# Mutating a minibinder against a Vibrio response regulator

The target was a response regulator transcription factor from Vibrio.

Target sequence: MEQANHSGLIDSKQAVRIQSLFKLTKSETALLSHLDFCSTNAQIGERACKSEHTVKRHLRQIYKKLGVNSRVQLICKLADQTPEADHEYDKAKSHIETLAAFQRYRTGEDQRTFEETGLTPKAISDSINWSIETLSKIYLP

Starting binder: QLSKEEKFEKVQKVMYRLLYRKYRGFDEEEVQKLMKSVDFGDDDEADIKVFRKISKIVERNARRRR

Backbone model:
């Protein structure tokens, strides 16, 4: 069975950090990589090779150790412990907005002067470089 | 400690990253209404049902865009 790439919230390094910070067992820590918003305990168990009962028990202990009362609170607290993911999202959004604004200017959809757009050659260049680096990481490992 | 609005904003940001990369339809009015209709954190099963509805809508909208 192929390892899932569905652990979109935290990677293994972040999981080890959270394990140490909140004193999770190895089994509890392994479960964190399978969490998302939409999966039932049974579906998580299928990915983690654990019964639904075991998943439920581990989540109850994880909730207790992290001081949360729900799956949503847990996911949000894990996101707080991995601020790099939030910074990466905000960074990406800023670059995409810059490129979208430049495209609107370049095509004439935005008829203001370049100066009026608030864009700068440096900001555009930074966003292009970010895009090349990001796409290269995804498609040219 | 977290208000309903603060929880909503955090959940929206995390879902946006997880779902938007795969499904471009997250910004639809129908999805935003569903997100606002629930006080997240009260009941895991209720939350999961809402998230599944959102995922279905987002997936449907992505298919319609080609």
């Amino acid at each position: 069975m192929e390892q899932a790439n569905h652990s979109g919230l935290i990677d293994s390094k972040q999981a080890v950090r959270i394990q140490s910070l909140f004193k999770l067992t190895k089994s509890e820590t392994a479960l964190l990589s399978h969490l998302d918003f939409c999966s039932t305990n049974a579906q998580i168990g299928e990915r983690a090779c654990k019964s639904e009962h075991t998943v439920k028990r581990h989540l109850r202990q994880i909730y207790k150790k992290l001081g949360v009362n729900s799956r949503v609170q847990l996911i949000c607290k894990l996101a707080d412990q991995t601020p790099e993911a939030d910074h990466e999202y905000d960074k990406a959004k800023s670059h995409i907005e810059t490129l979208a604004a430049f495209q609107r200017y370049r095509t004439g959809e935005d008829q203001r002067t370049f100066e009026e757009t608030g864009l700068t050659p440096k900001a555009i260049s930074d966003s292009i470089n970010w895009s090349i680096e990001t796409l290269s990481k995804i498609y040219l490992p | 400690q977290l208000s309903k609005e603060e929880k909503f904003e955090k959940v929206q940001k995390v879902m946006y990253r997880l779902l938007y990369r795969k499904y471009r339809g997250f910004d639809e009015e129908e999805v935003q209404k569903l997100m606002k209709s629930v006080d997240f954190g009260d009941d895991d099963e209720a939350d999961i049902k809402v998230f599944r509805k959102i995922s279905k809508i987002v997936e449907r909208n992505a298919r319609r865009r080609r």

All structures and binding effects here came from computation, not measurement.

## E9A and I48V

The E9A/I48V variant was predicted to be beneficial and became the reference. In the binder's third helix, Val48 kept isoleucine's contact with target Cys38 and added Thr40, so the shorter branch may have fitted this loop better. Position 9, in the first helix, made no lasting contact before or after, though its contribution could not be separated.

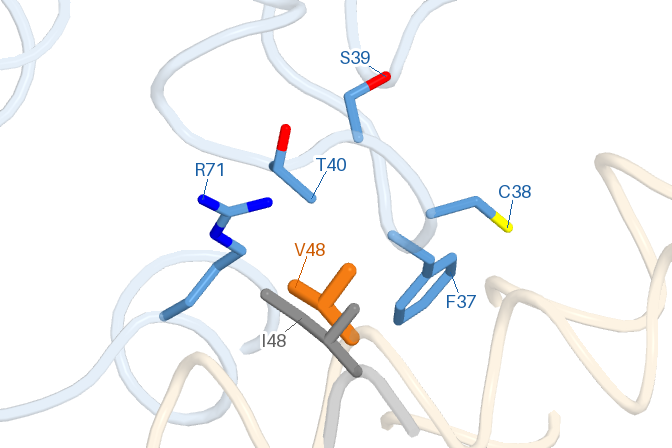
I48V near target Cys38 and Thr40, with the old side chain gray, the new one orange and target residues blue. Only one of the repeated predictions is pictured each time, with dashes for its possible hydrogen bonds; only those that persist from model to model count as bonds in the text.

## Y16K, Y20N and V48P

Introducing Y16K, Y20N and V48P greatly weakened predicted binding, leaving no reliable docked structure. In the reference, binder Tyr20 had rested against target Tyr89, which Tyr16 only grazed. Proline, which lacks a backbone amide hydrogen, may also have distorted the third helix where it met target Cys38 and Thr40.

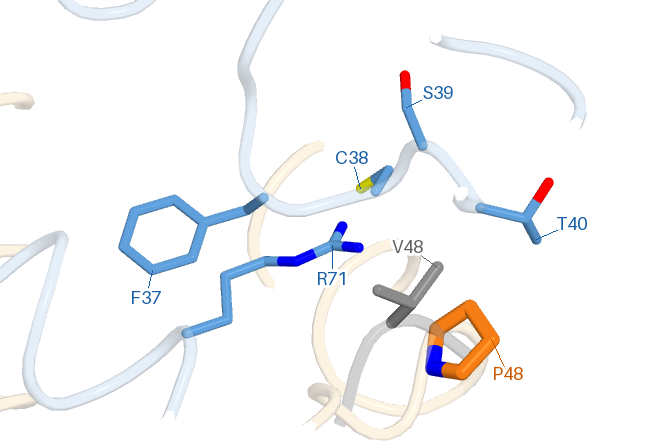
V48P beside target Cys38, Ser39 and Thr40.

## M15V, L18H and D44N

Bearing M15V, L18H and D44N, the binder was expected to bind less strongly. Its third-helix Asn44 kept aspartate's hydrogen bond to the backbone of target Arg71 but lost the one to Tyr63, perhaps because a neutral amide is a weaker acceptor. Binder Val15 and His18 still touched target Phe37, and His18 bonded to the Ser7 backbone, but Val11 and Val14 lost hold of Phe37.

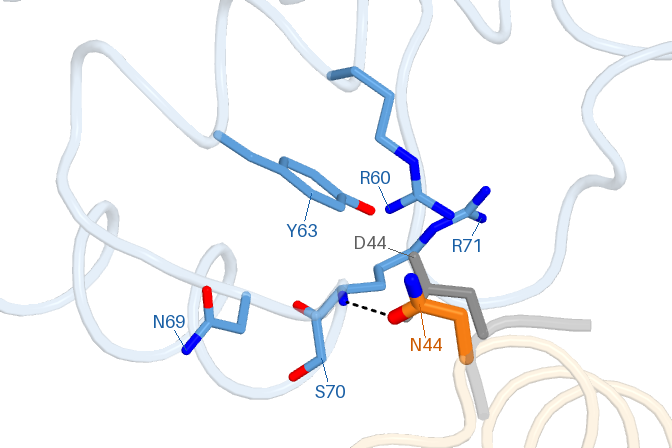
D44N with target Tyr63, Ser70 and Arg71.

## K7E and F51Y

For the K7E/F51Y variant, the computed verdict was detrimental. Phe51, in the binder's third helix, had lain against target Phe37, Cys38 and Val72, whereas tyrosine retained only Phe37. Its hydroxyl plausibly suited this nonpolar patch poorly. Binder position 7 only brushed the target with either charge.

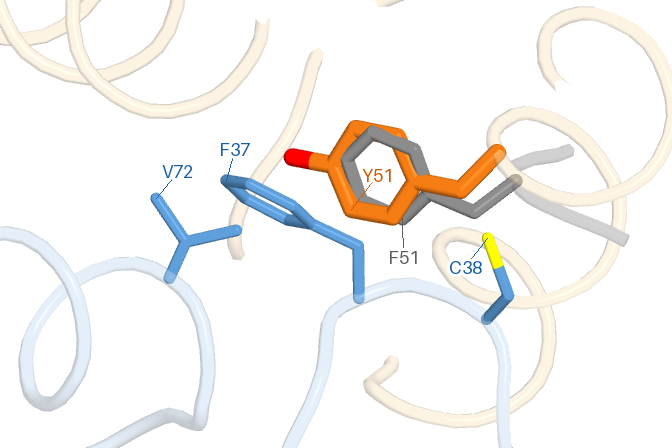
F51Y among target Phe37, Cys38 and Val72.

## R17N and Y20M

R17N and Y20M, in the binder's first helix, weakened predicted binding, and the model could not place the binder with confidence. Both original residues had touched target Tyr89, and Arg17 had also formed a salt bridge with Asp86. Short, neutral asparagine could not supply that pairing, a possible reason for the decline.

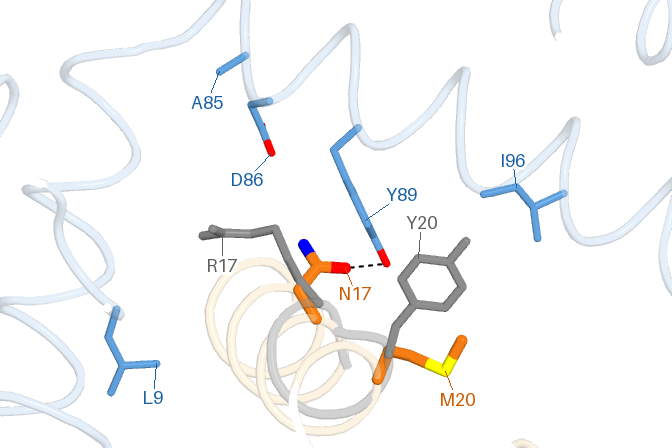
R17N and Y20M near target Ala85, Asp86 and Tyr89.

## K13G, D44F and F51V

With K13G, D44F and F51V, the binder was predicted to bind far less strongly, and its position became uncertain. These mutations removed the charge that paired with target Asp90, the carboxylate that bonded to Tyr63 and the ring covering Phe37 and Val72. Any of these losses could have mattered.

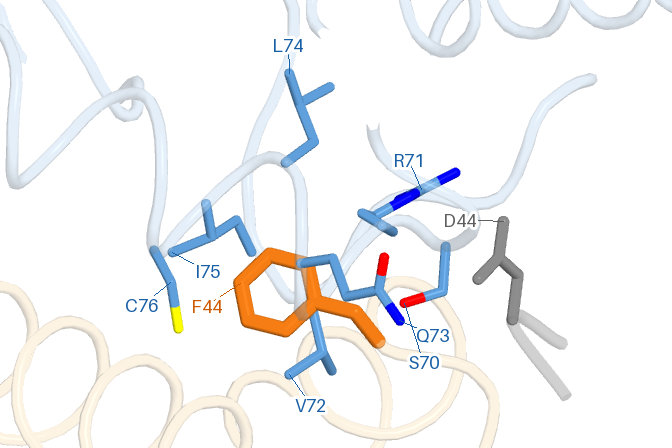
D44F, laid onto the reference pose, near target Ser70, Arg71 and Val72.

## K13Y, R17I and R52G

The K13Y/R17I/R52G variant came out as highly detrimental in prediction, with no dependable pose. Binder Lys13 and Arg17 had formed salt bridges with target Asp90 and Asp86, and uncharged replacements presumably suited that acidic stretch poorly. Glycine also removed the third-helix side chain of Arg52, which had touched target Cys38.

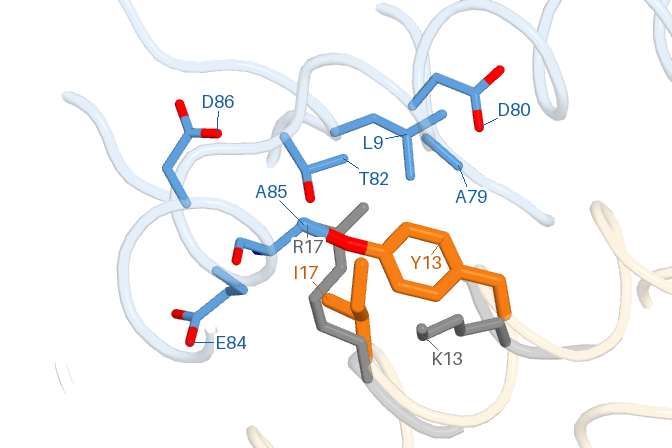
R17I and K13Y near target Glu84, Ala85 and Asp86.

## Y16D and F51A

Making Y16D and F51A sharply weakened modelled binding and left the complex unresolved. Binder Tyr16 had scarcely met target Tyr89, so suspicion fell more on position 51, where a methyl group could hardly replace a ring spanning target Phe37, Cys38 and Val72.

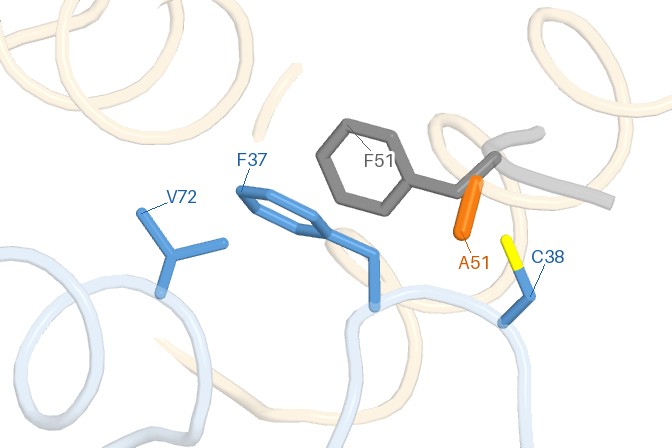
F51A, placed on the reference pose, facing target Phe37, Cys38 and Val72.

## L2R and F51D

Carrying L2R and F51D, the binder was expected to bind much less strongly, and no trustworthy arrangement emerged. Its Leu2, in the N-terminal loop, had only skimmed target Cys76. The likelier cost was putting charged aspartate against target Phe37 and Val72, which could not compensate for stripping away its water.

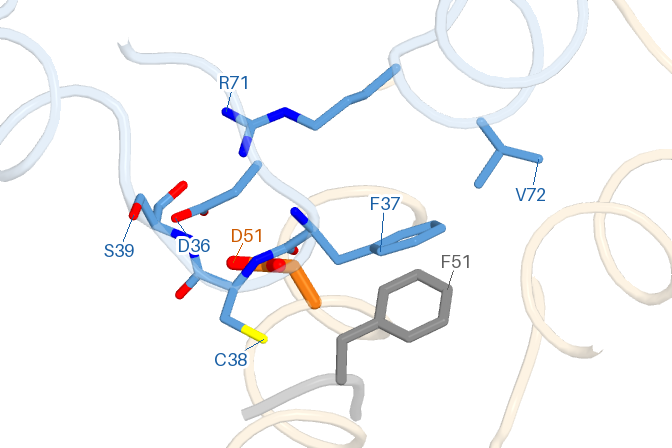
F51D, overlaid on the reference pose, near target Asp36, Phe37 and Val72.

## K10V and F51M

The K10V/F51M variant was predicted to be strongly detrimental, with no convincing binding mode. Lys10, in the binder's first helix, had lain against target Cys76 and paired with Asp80, a salt bridge valine could not make. Methionine kept position 51 nonpolar but lacked a flat, rigid ring. Either change might explain the result.

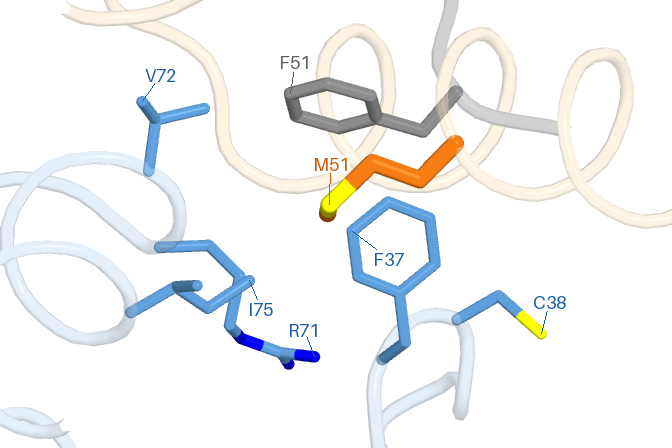
F51M among target Phe37, Cys38 and Val72.

## K7L, V14L and L18W

Together, K7L, V14L and L18W greatly strengthened predicted binding, and this variant became the reference. All lay along the binder's first helix. Leu7 settled onto target Val72 and Gln73, where lysine had only grazed Cys76. Leu14 kept target Phe37 and Ile75 and reached Cys76 and Ala79. Trp18 gave up leucine's contact with target Gly8 but spread across Leu9, Asp36, Phe37 and Cys38.

Broader nonpolar packing probably drove the gain, although no mutation was tested alone. The improvement came even as binder Lys13 lost its salt bridge with target Asp90.

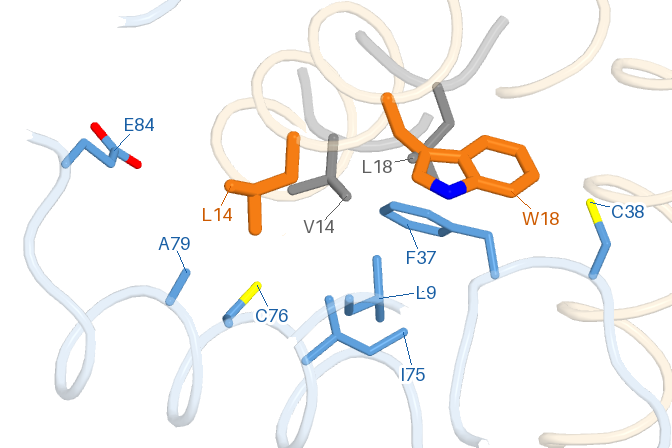
V14L and L18W with target Leu9, Phe37, Cys38, Ile75, Cys76 and Ala79.

## F26L, E28Q and F51L

With F26L, E28Q and F51L, the binder was modelled as binding far less strongly, and it shifted on the target. Its second-helix Gln28 lost glutamate's hydrogen bond to target Tyr89 and salt bridge with Lys93, while loop residue 26 lost a faint touch on Tyr89. Binder Leu51 held target Phe37 but missed Val72. Both polar and packing losses may have contributed.

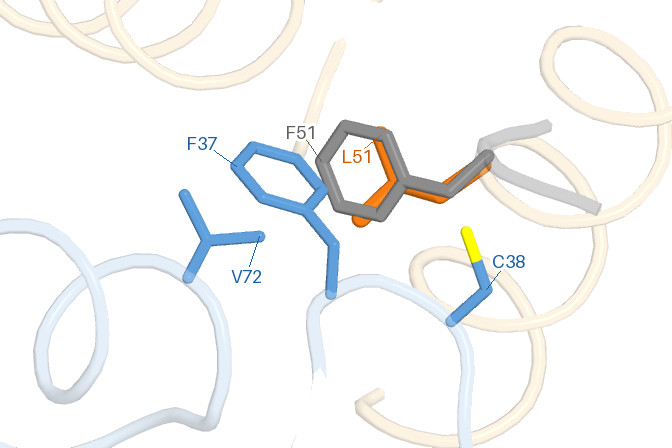
F51L beside target Phe37, Cys38 and Val72.

## M15F, Y20G and S55D

The computed verdict on M15F/Y20G/S55D was beneficial, making it the reference. Binder Phe15 took over methionine's contact with target Phe37, possibly adding favorable ring packing, and third-helix Asp55 met Cys38 more fully than serine had. Gly20 gave up most of tyrosine's contact with target Glu88 and Tyr89. Meanwhile, binder Arg17 gained a salt bridge with target Asp86, and Arg21 bonded to the Ala85 backbone. Removing the ring may have allowed that rearrangement, but credit belonged to the set.

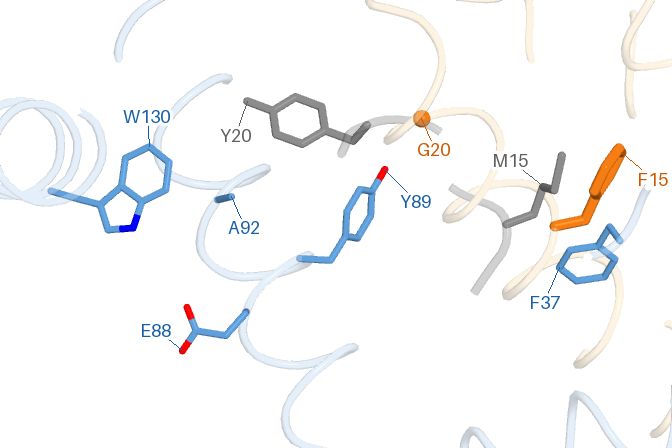
Y20G and M15F with target Phe37, Glu88 and Tyr89.

## W18Y, V50A and F51L

Placing W18Y, V50A and F51L in the binder weakened predicted binding. Its Tyr18 kept target Phe37 and Cys38 but lost Asp36, and Leu51 again missed Val72. Binder Arg52 also lost its hydrogen bond to the target's Cys38 backbone. Position 50 had no stable contact either way, so smaller side chains around Phe37 seemed the likelier cause.

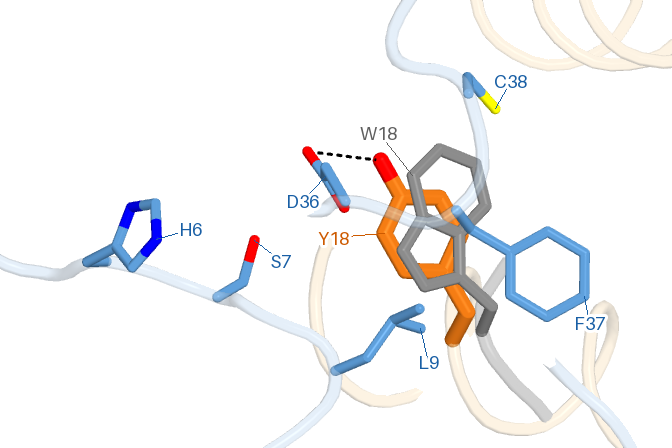
W18Y near target Asp36, Phe37 and Cys38.

## W18Y and K33R

Bearing W18Y and K33R, the binder was predicted to bind with about the same strength, so the reference stayed. This time its Tyr18 preserved tryptophan's contacts with target Asp36, Phe37 and Cys38, while second-helix position 33 stayed clear of the target. Tyrosine therefore appeared adequate, pointing to F51L or V50A in the preceding loss.

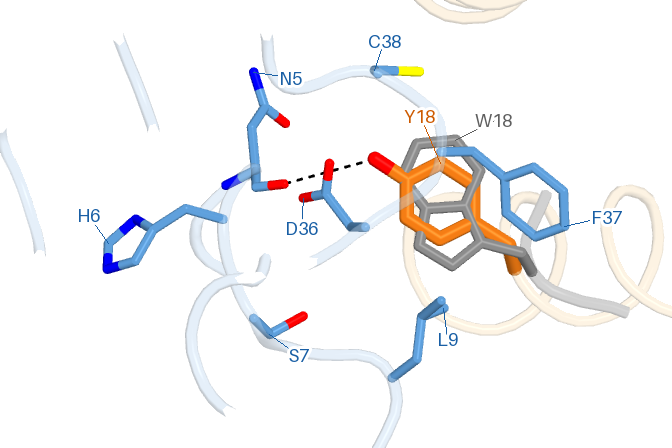
W18Y alongside target Leu9, Asp36, Phe37 and Cys38.

## V11P, R17E and D47S

The V11P/R17E/D47S variant was computed to be severely detrimental. Binder Glu17 lost arginine's contact with target Tyr89 and its salt bridges with Asp86 and Asp90, probably through charge repulsion. Third-helix Ser47 only brushed target Val72, against which aspartate had rested. Binder Pro11 kept Val72 and added Cys76, but may have bent the first helix, since Leu7 lost its contacts.

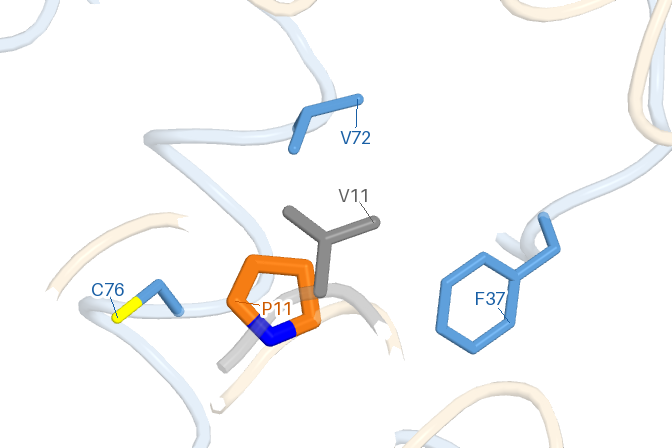
V11P near target Phe37, Val72 and Cys76.

## The final design

The best design was the M15F/Y20G/S55D variant, which also carried E9A, I48V, K7L, V14L and L18W. It had a confidently modelled interface and was predicted to bind far better than the starting binder.

Final sequence: QLSKEELFAKVQKLFYRWLGRKYRGFDEEEVQKLMKSVDFGDDDEADVKVFRKIDKIVERNARRRR

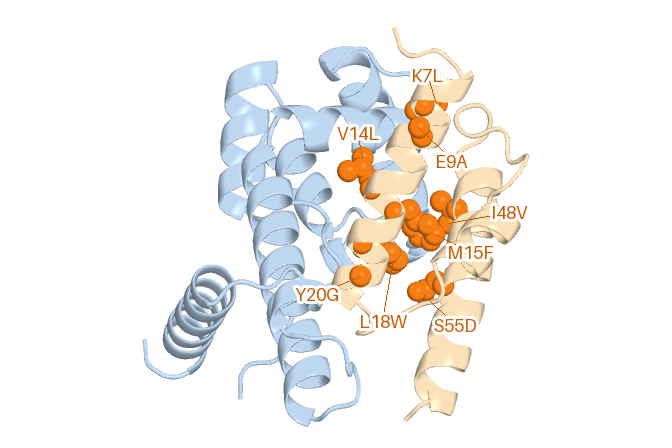
The final complex, with the target pale blue, the binder pale orange and side chains that differ from the start as orange spheres.

## What this target wanted

The predictions favored broad nonpolar coverage of target Phe37, Cys38, Val72, Ile75 and Cys76. The binder supplied it with leucines at 7 and 14, valines at 11 and 48, phenylalanines at 15 and 51, and tryptophan or tyrosine at 18. Every variant replacing Phe51 fared worse, though each carried other mutations.

Around that patch, the predictions favored binder Arg17 facing target Asp86 and Asp90, and Asp44 bonding to Tyr63 and the Arg71 backbone. The best design also kept Lys10 paired with target Asp80 and Arg52 bonded to Cys38 and Gln43, and needed no ring at position 20. On the evidence of these combined mutations, the changes to avoid were replacing Phe51, removing or reversing the charge at 17, neutralizing Asp44 and putting proline into the contacting helices.